Client: The target is a WGR domain-containing protein: MEQRRHWWNGKWGRLARRDVFLRVDGDRWHVEQRAGGAEGISRFYEYDSVEEAEDTIRALMEGPDTWRELSPRPPSGWTPPV

The starting minibinder is: SLYDKAKEVVEEVVKEDPNKWDPEKVADKFAEKHIKKNPEEFREKMQKKYGKEGSKPISLEHAEYHLSDLLDEVIWEYQ

Consultant: All the structures and effects discussed here are model predictions, untested by experiment.

Client: Would the binder's H62D variant be preferred over the starting design?

Consultant: No, the start is predicted to bind far better. H62, on helix 4, hydrogen-bonds to the backbone of target L70, and with aspartate no reliable pose emerges. The shorter side chain may find no substitute for that bond in this setting.

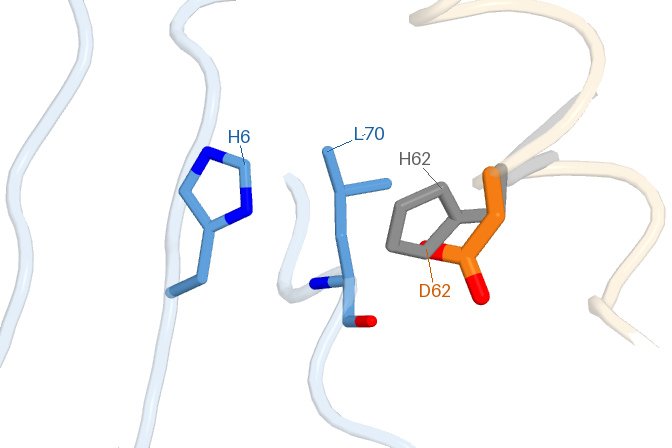
H62D laid onto the starting pose, with the old side chain gray, the new one orange, and target H6 and L70 blue. Throughout, dashed lines are the polar contacts of just the one model drawn; a bond that most other predictions lack is treated as absent in the text.

Client: Is E64N likely to be harmful to binding?

Consultant: Yes, it is predicted to be very harmful. E64, on helix 4, only grazes target W8, W12 and R68, yet the candidate has no dependable placement. Losing a negative charge near R68 may contribute.

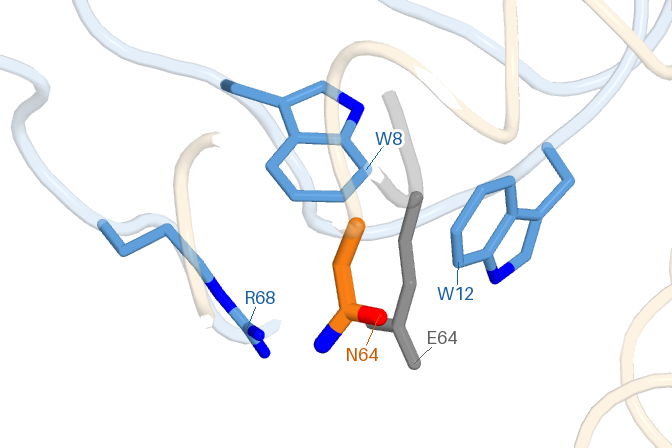
E64N beside target W8, W12 and R68.

Client: Would D72K hurt how this binder sticks to the target?

Consultant: Yes, it's predicted to hurt badly. D72, on helix 4, rests against target R14 and forms a salt bridge with target R17. Lysine leaves the pose uncertain, probably because both arginines repel it.

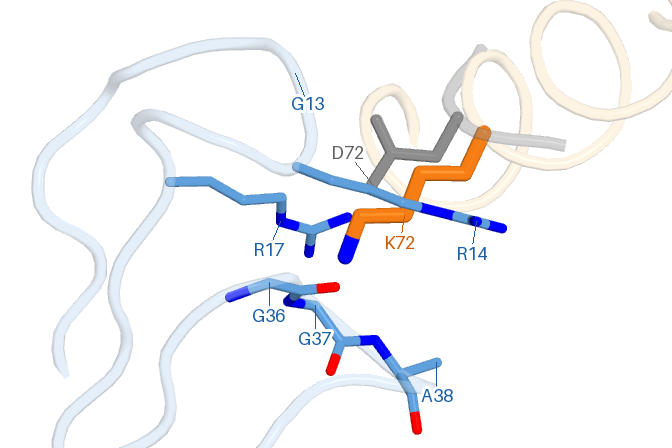
D72K superimposed on the starting pose, near target R14 and R17.

Client: Suppose L67V were present. Would this become a poorer binder?

Consultant: Yes, a much poorer one in the model, with no settled pose. L67, on helix 4, lies against target W12. Valine is also hydrophobic, but it may be too short to reach the ring, and it suits helices less well.

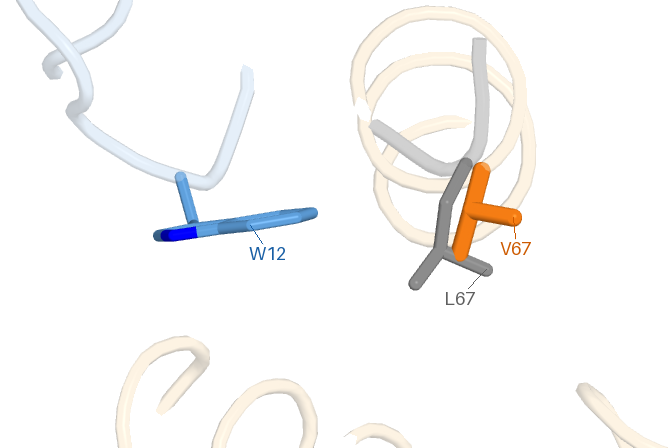
L67V laid onto the starting pose beside target W12.

Client: What is the net effect of L60V on binding?

Consultant: A large predicted loss, with no trustworthy pose. L60 makes no consistent target contact, so contacts don't explain this. Valine's branching close to the backbone might unsettle helix 4, where it sits.

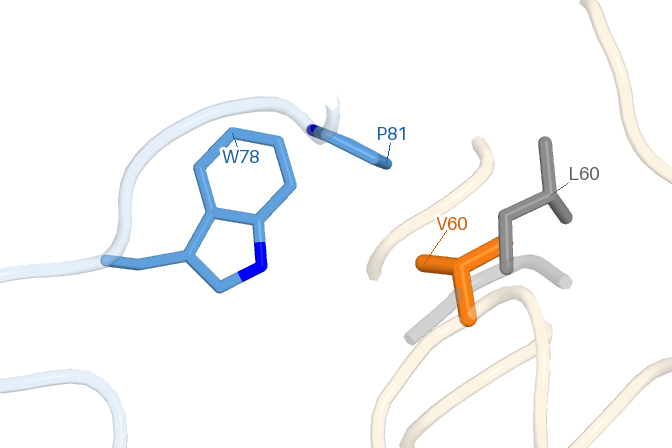
L60V with target W78 and P81.

Client: Does L67E improve binding, or is it a liability?

Consultant: It's a serious predicted liability. Leucine's contact with target W12 gives way to an unresolved complex. A carboxylate is costly to bury, so it probably fits poorly against that ring.

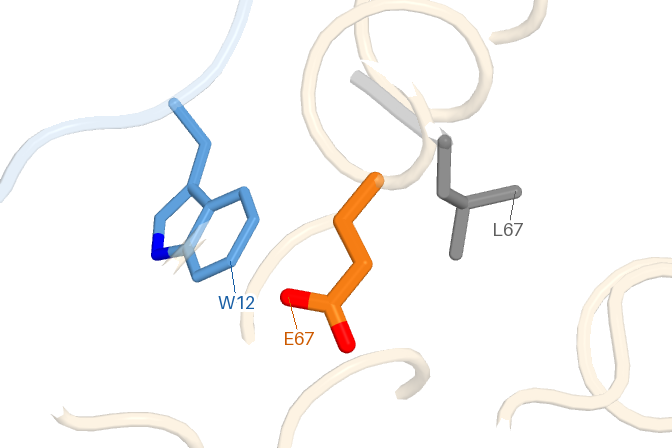
L67E next to target W12.

Client: Would P57R be preferred over the current lead?

Consultant: No, the lead, still the starting design, is expected to bind far better. Binder P57 sits in a loop without lasting target contact, so the interface doesn't account for the candidate's uncertain pose. Proline's rigidity may help shape the loop.

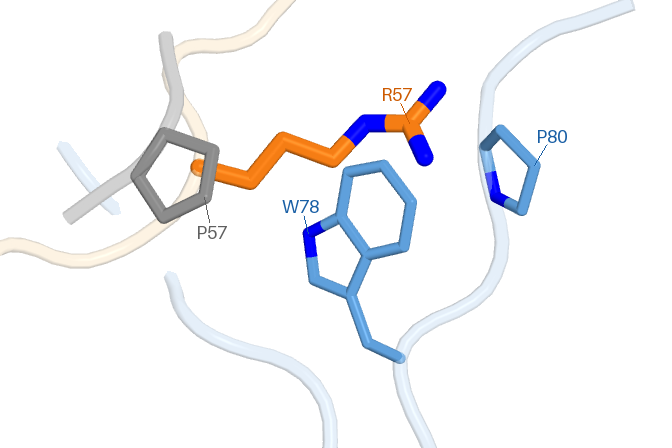
P57R overlaid on the starting pose, with target W78 and P80.

Client: Are K56W, E64M and Y65T together likely to be harmful?

Consultant: Yes, severely so in the prediction, which finds no convincing pose. Y65, on helix 4, nestles among target H6, W8, D19 and L70 and hydrogen-bonds to D19. Threonine probably can't fill that space. But E64M also removes a charge, and K56W alters a loop residue without steady target contact, so no single swap takes the blame.

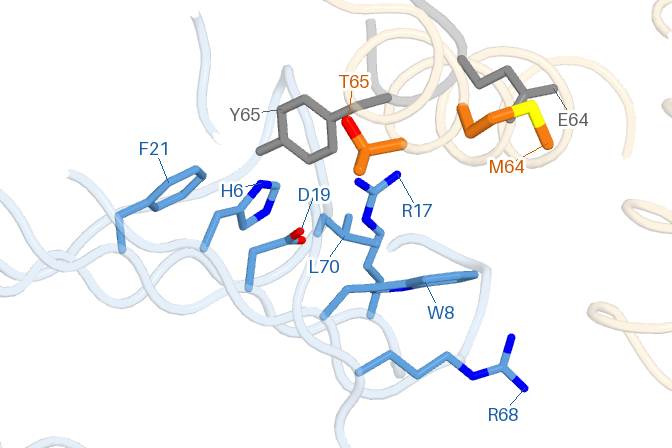
Y65T and E64M among target H6, W8, D19, R68 and L70.

Client: Would D69S hurt the binder's grip?

Consultant: Yes, it's predicted to hurt a great deal. D69, on helix 4, forms a salt bridge with target R17. Neutral serine cannot replace that charge pairing, which may be why the pose becomes unreliable.

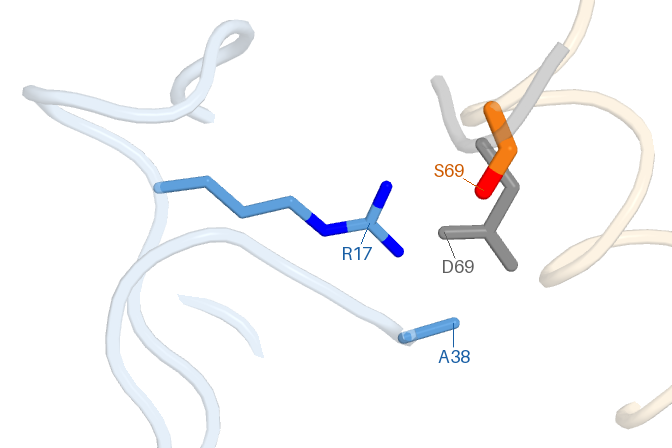
D69S near target R17 and A38.

Client: Suppose W76D were present. Would binding be poorer?

Consultant: No, it's predicted to be far better. W76, on helix 4, leans against target R14. Aspartate keeps that contact and adds a salt bridge, suggesting that this loop arginine prefers an opposite charge to an aromatic face. This candidate becomes the current lead, carrying W76D forward.

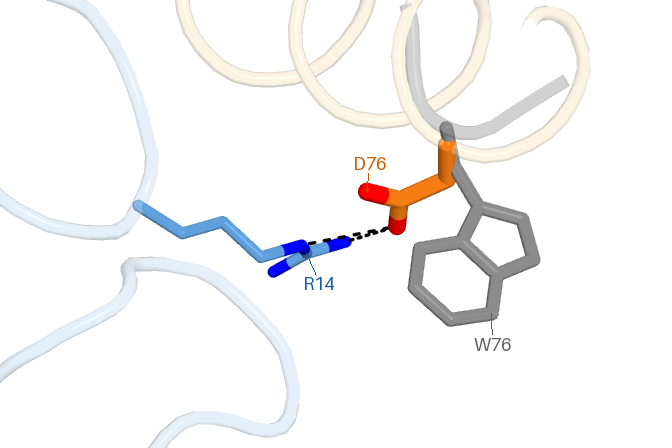
W76D beside target R14.

Client: What is the net effect of adding S68D to that lead?

Consultant: A large loss in predicted binding, with no clear pose. S68, on helix 4, touches target W12 and hydrogen-bonds to target R17 through both backbone and side chain. Although an arginine is close, the spot may be too tight for a larger, charged group.

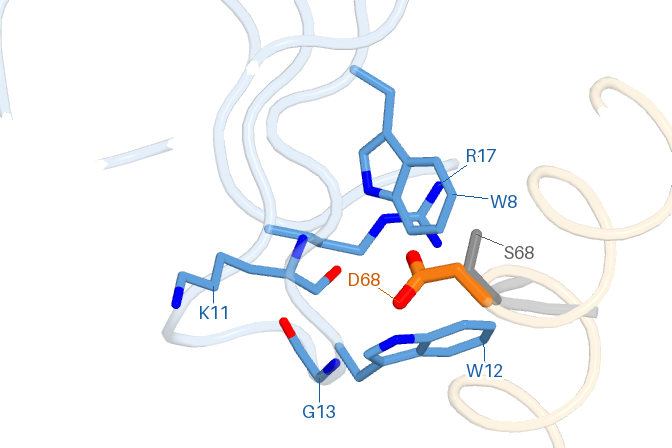
S68D laid onto the lead's pose, near target W8, W12 and R17.

Client: Does E61M improve binding, or is it a liability?

Consultant: It's a major liability in the model. E61, on helix 4, only brushes target R68 and L70, but with methionine the placement is doubtful. Even a loose charge attraction to R68 may matter.

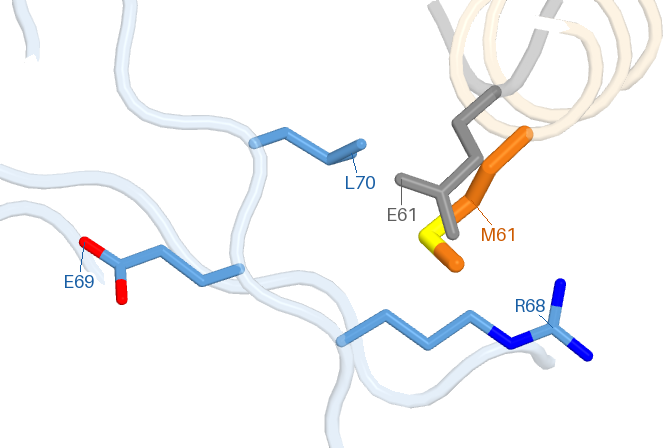
E61M near target R68, E69 and L70.

Client: Would a candidate with H62S, Y65Q and S68D be preferred?

Consultant: No, the current lead is predicted to bind far better. There, binder H62 contacts target L70, binder Y65 hydrogen-bonds to target R17 and D19, and binder S68 also holds R17. The candidate has no credible pose. S68D is damaging alone, so the cost of the other swaps is unclear.

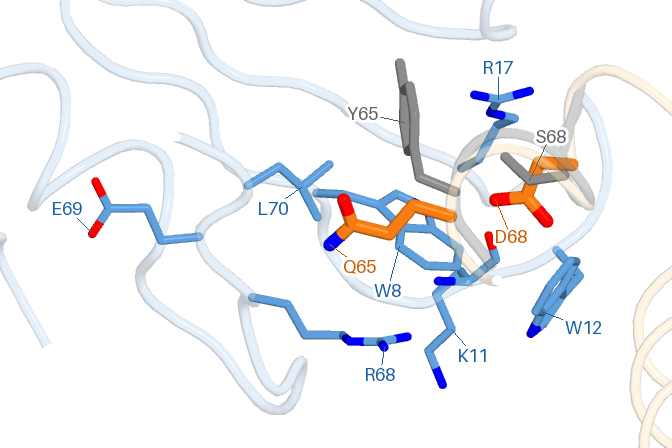
Y65Q and S68D overlaid on the lead's pose, near target W8, W12, R17 and L70.

Client: Is E61R likely to harm binding?

Consultant: Yes, it's expected to do substantial harm. Glutamate's light contact with target R68 and L70 gives way to an uncertain arrangement, plausibly because the new arginine and R68 repel each other.

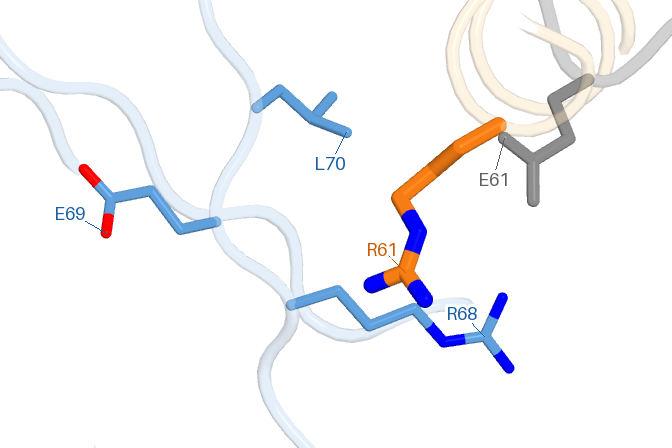
E61R alongside target R68, E69 and L70.

Client: Would E61D hurt how the binder sticks?

Consultant: No, it's predicted to help, actually. Where glutamate only skims target R68, aspartate sits against it and forms a salt bridge, so the shorter side chain seems to place the charge better. Binder E64 also gains contact with target W8, while binder Y65 loses its hydrogen bond to target R17. The current lead now carries E61D and W76D.

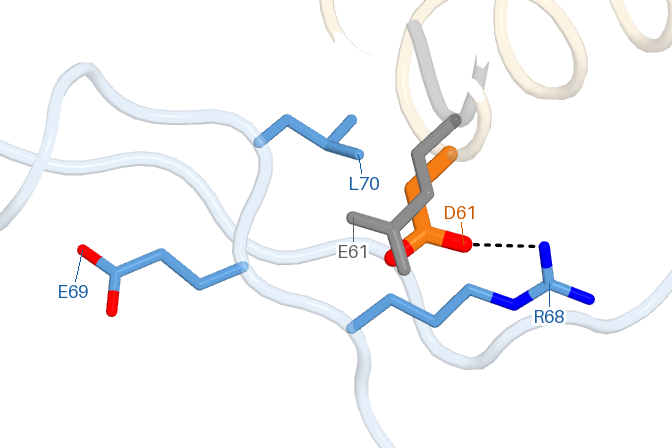
E61D with target R68, E69 and L70.

Client: Suppose L67Y were present. Would this be a poorer binder?

Consultant: Yes, a far poorer one by prediction. Tyrosine meets target W12 just as leucine does, so the contacts alone don't explain it. Taken with valine and glutamate, it suggests that both leucine's shape and its nonpolar character matter.

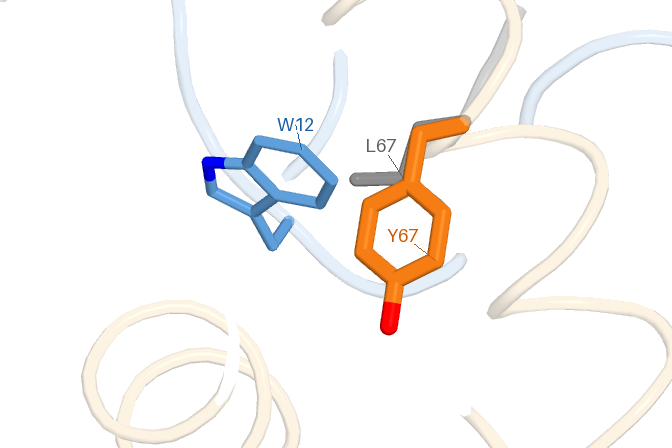
L67Y against target W12.

Client: What is the net effect of E24M?

Consultant: A steep loss in computed binding. E24, on helix 2, lies against target W12, and methionine yields no well-defined complex. Glutamate's polar tip may suit the edge of that target loop better than a hydrophobic one.

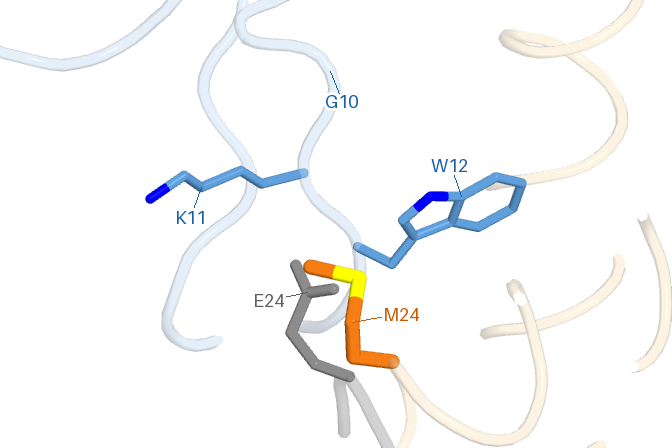
E24M near target G10, K11 and W12.

Client: Does combining K20E, H62D and Y65R improve binding, or is it a liability?

Consultant: It's a heavy predicted liability, leaving the pose undetermined. Binder K20, in a loop, has no regular target contact. The other swaps remove the histidine bonded to target L70 and the tyrosine ring seated against target H6 and W8. Arginine may fit that seat poorly, but the effects can't be separated.

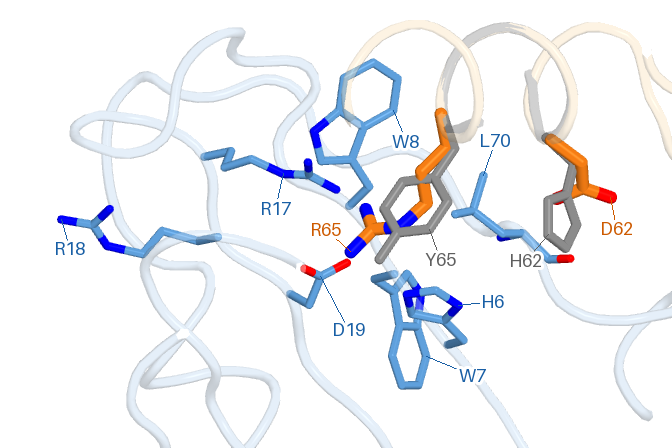
Y65R and H62D laid onto the lead's pose, near target H6, W8, D19 and L70.

Client: Would A31I, N38D and H62D together be preferred over the current lead?

Consultant: Yes, this candidate is predicted to bind better and becomes the lead. In place of histidine's contacts with target L70, binder D62 hydrogen-bonds to the backbone and side chain of target S71. Binder I31, on helix 2, just reaches target W12, while binder P23 loses touch with that ring. Binder loop position 38 has no steady contact before or after. H62D fares badly in the other candidates containing it, so its effect apparently depends on the surrounding sequence, and the credit belongs to the combination.

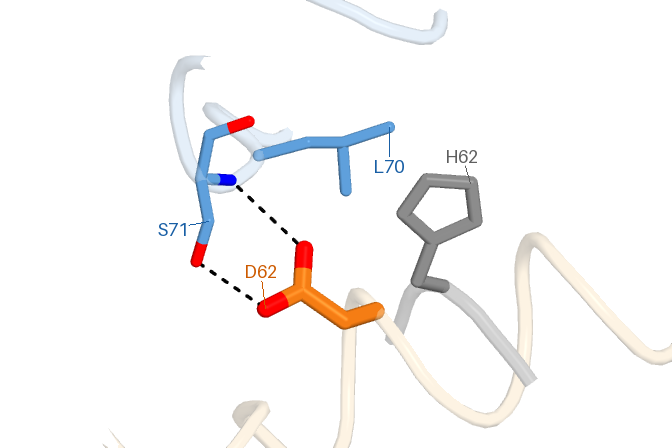
H62D beside target L70 and S71.

Client: Which design is best overall?

Consultant: The one carrying A31I, N38D, E61D, H62D and W76D. It has a confidently modelled interface and is predicted to bind far better than the start: SLYDKAKEVVEEVVKEDPNKWDPEKVADKFIEKHIKKDPEEFREKMQKKYGKEGSKPISLDDAEYHLSDLLDEVIDEYQ

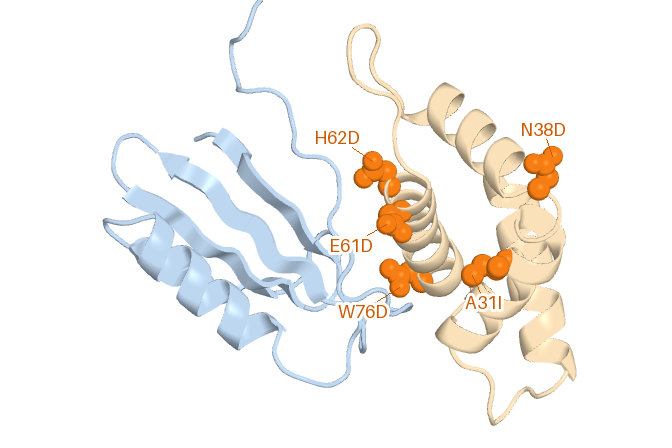
The final complex, with the target pale blue, the binder pale orange, and side chains that differ from the start as orange spheres.

Client: So what does this target want from a binder?

Consultant: The predictions favor acidic side chains along helix 4, facing the target's loop arginines: binder D61 and E64 pair with R68, binder D69 and D72 with R17, and binder D76 with R14. Reach appears to matter too, since aspartate outperforms glutamate at 61.

They also favor a close fit around target W12, supplied by binder E24, A27, L67 and L71. Binder position 68 suits a small, hydrogen-bonding serine, and position 65 a tyrosine that lies against target H6, W8 and L70 while bonding to target D19. Aspartate at binder position 62 is favored only alongside the other final swaps.

They argue against neutral or positive replacements for the acids facing those arginines, aspartate at binder position 68, methionine at 24, and smaller, larger or charged residues at 67. Binder P57 and L60 are also best kept, even though neither makes steady contact with the target.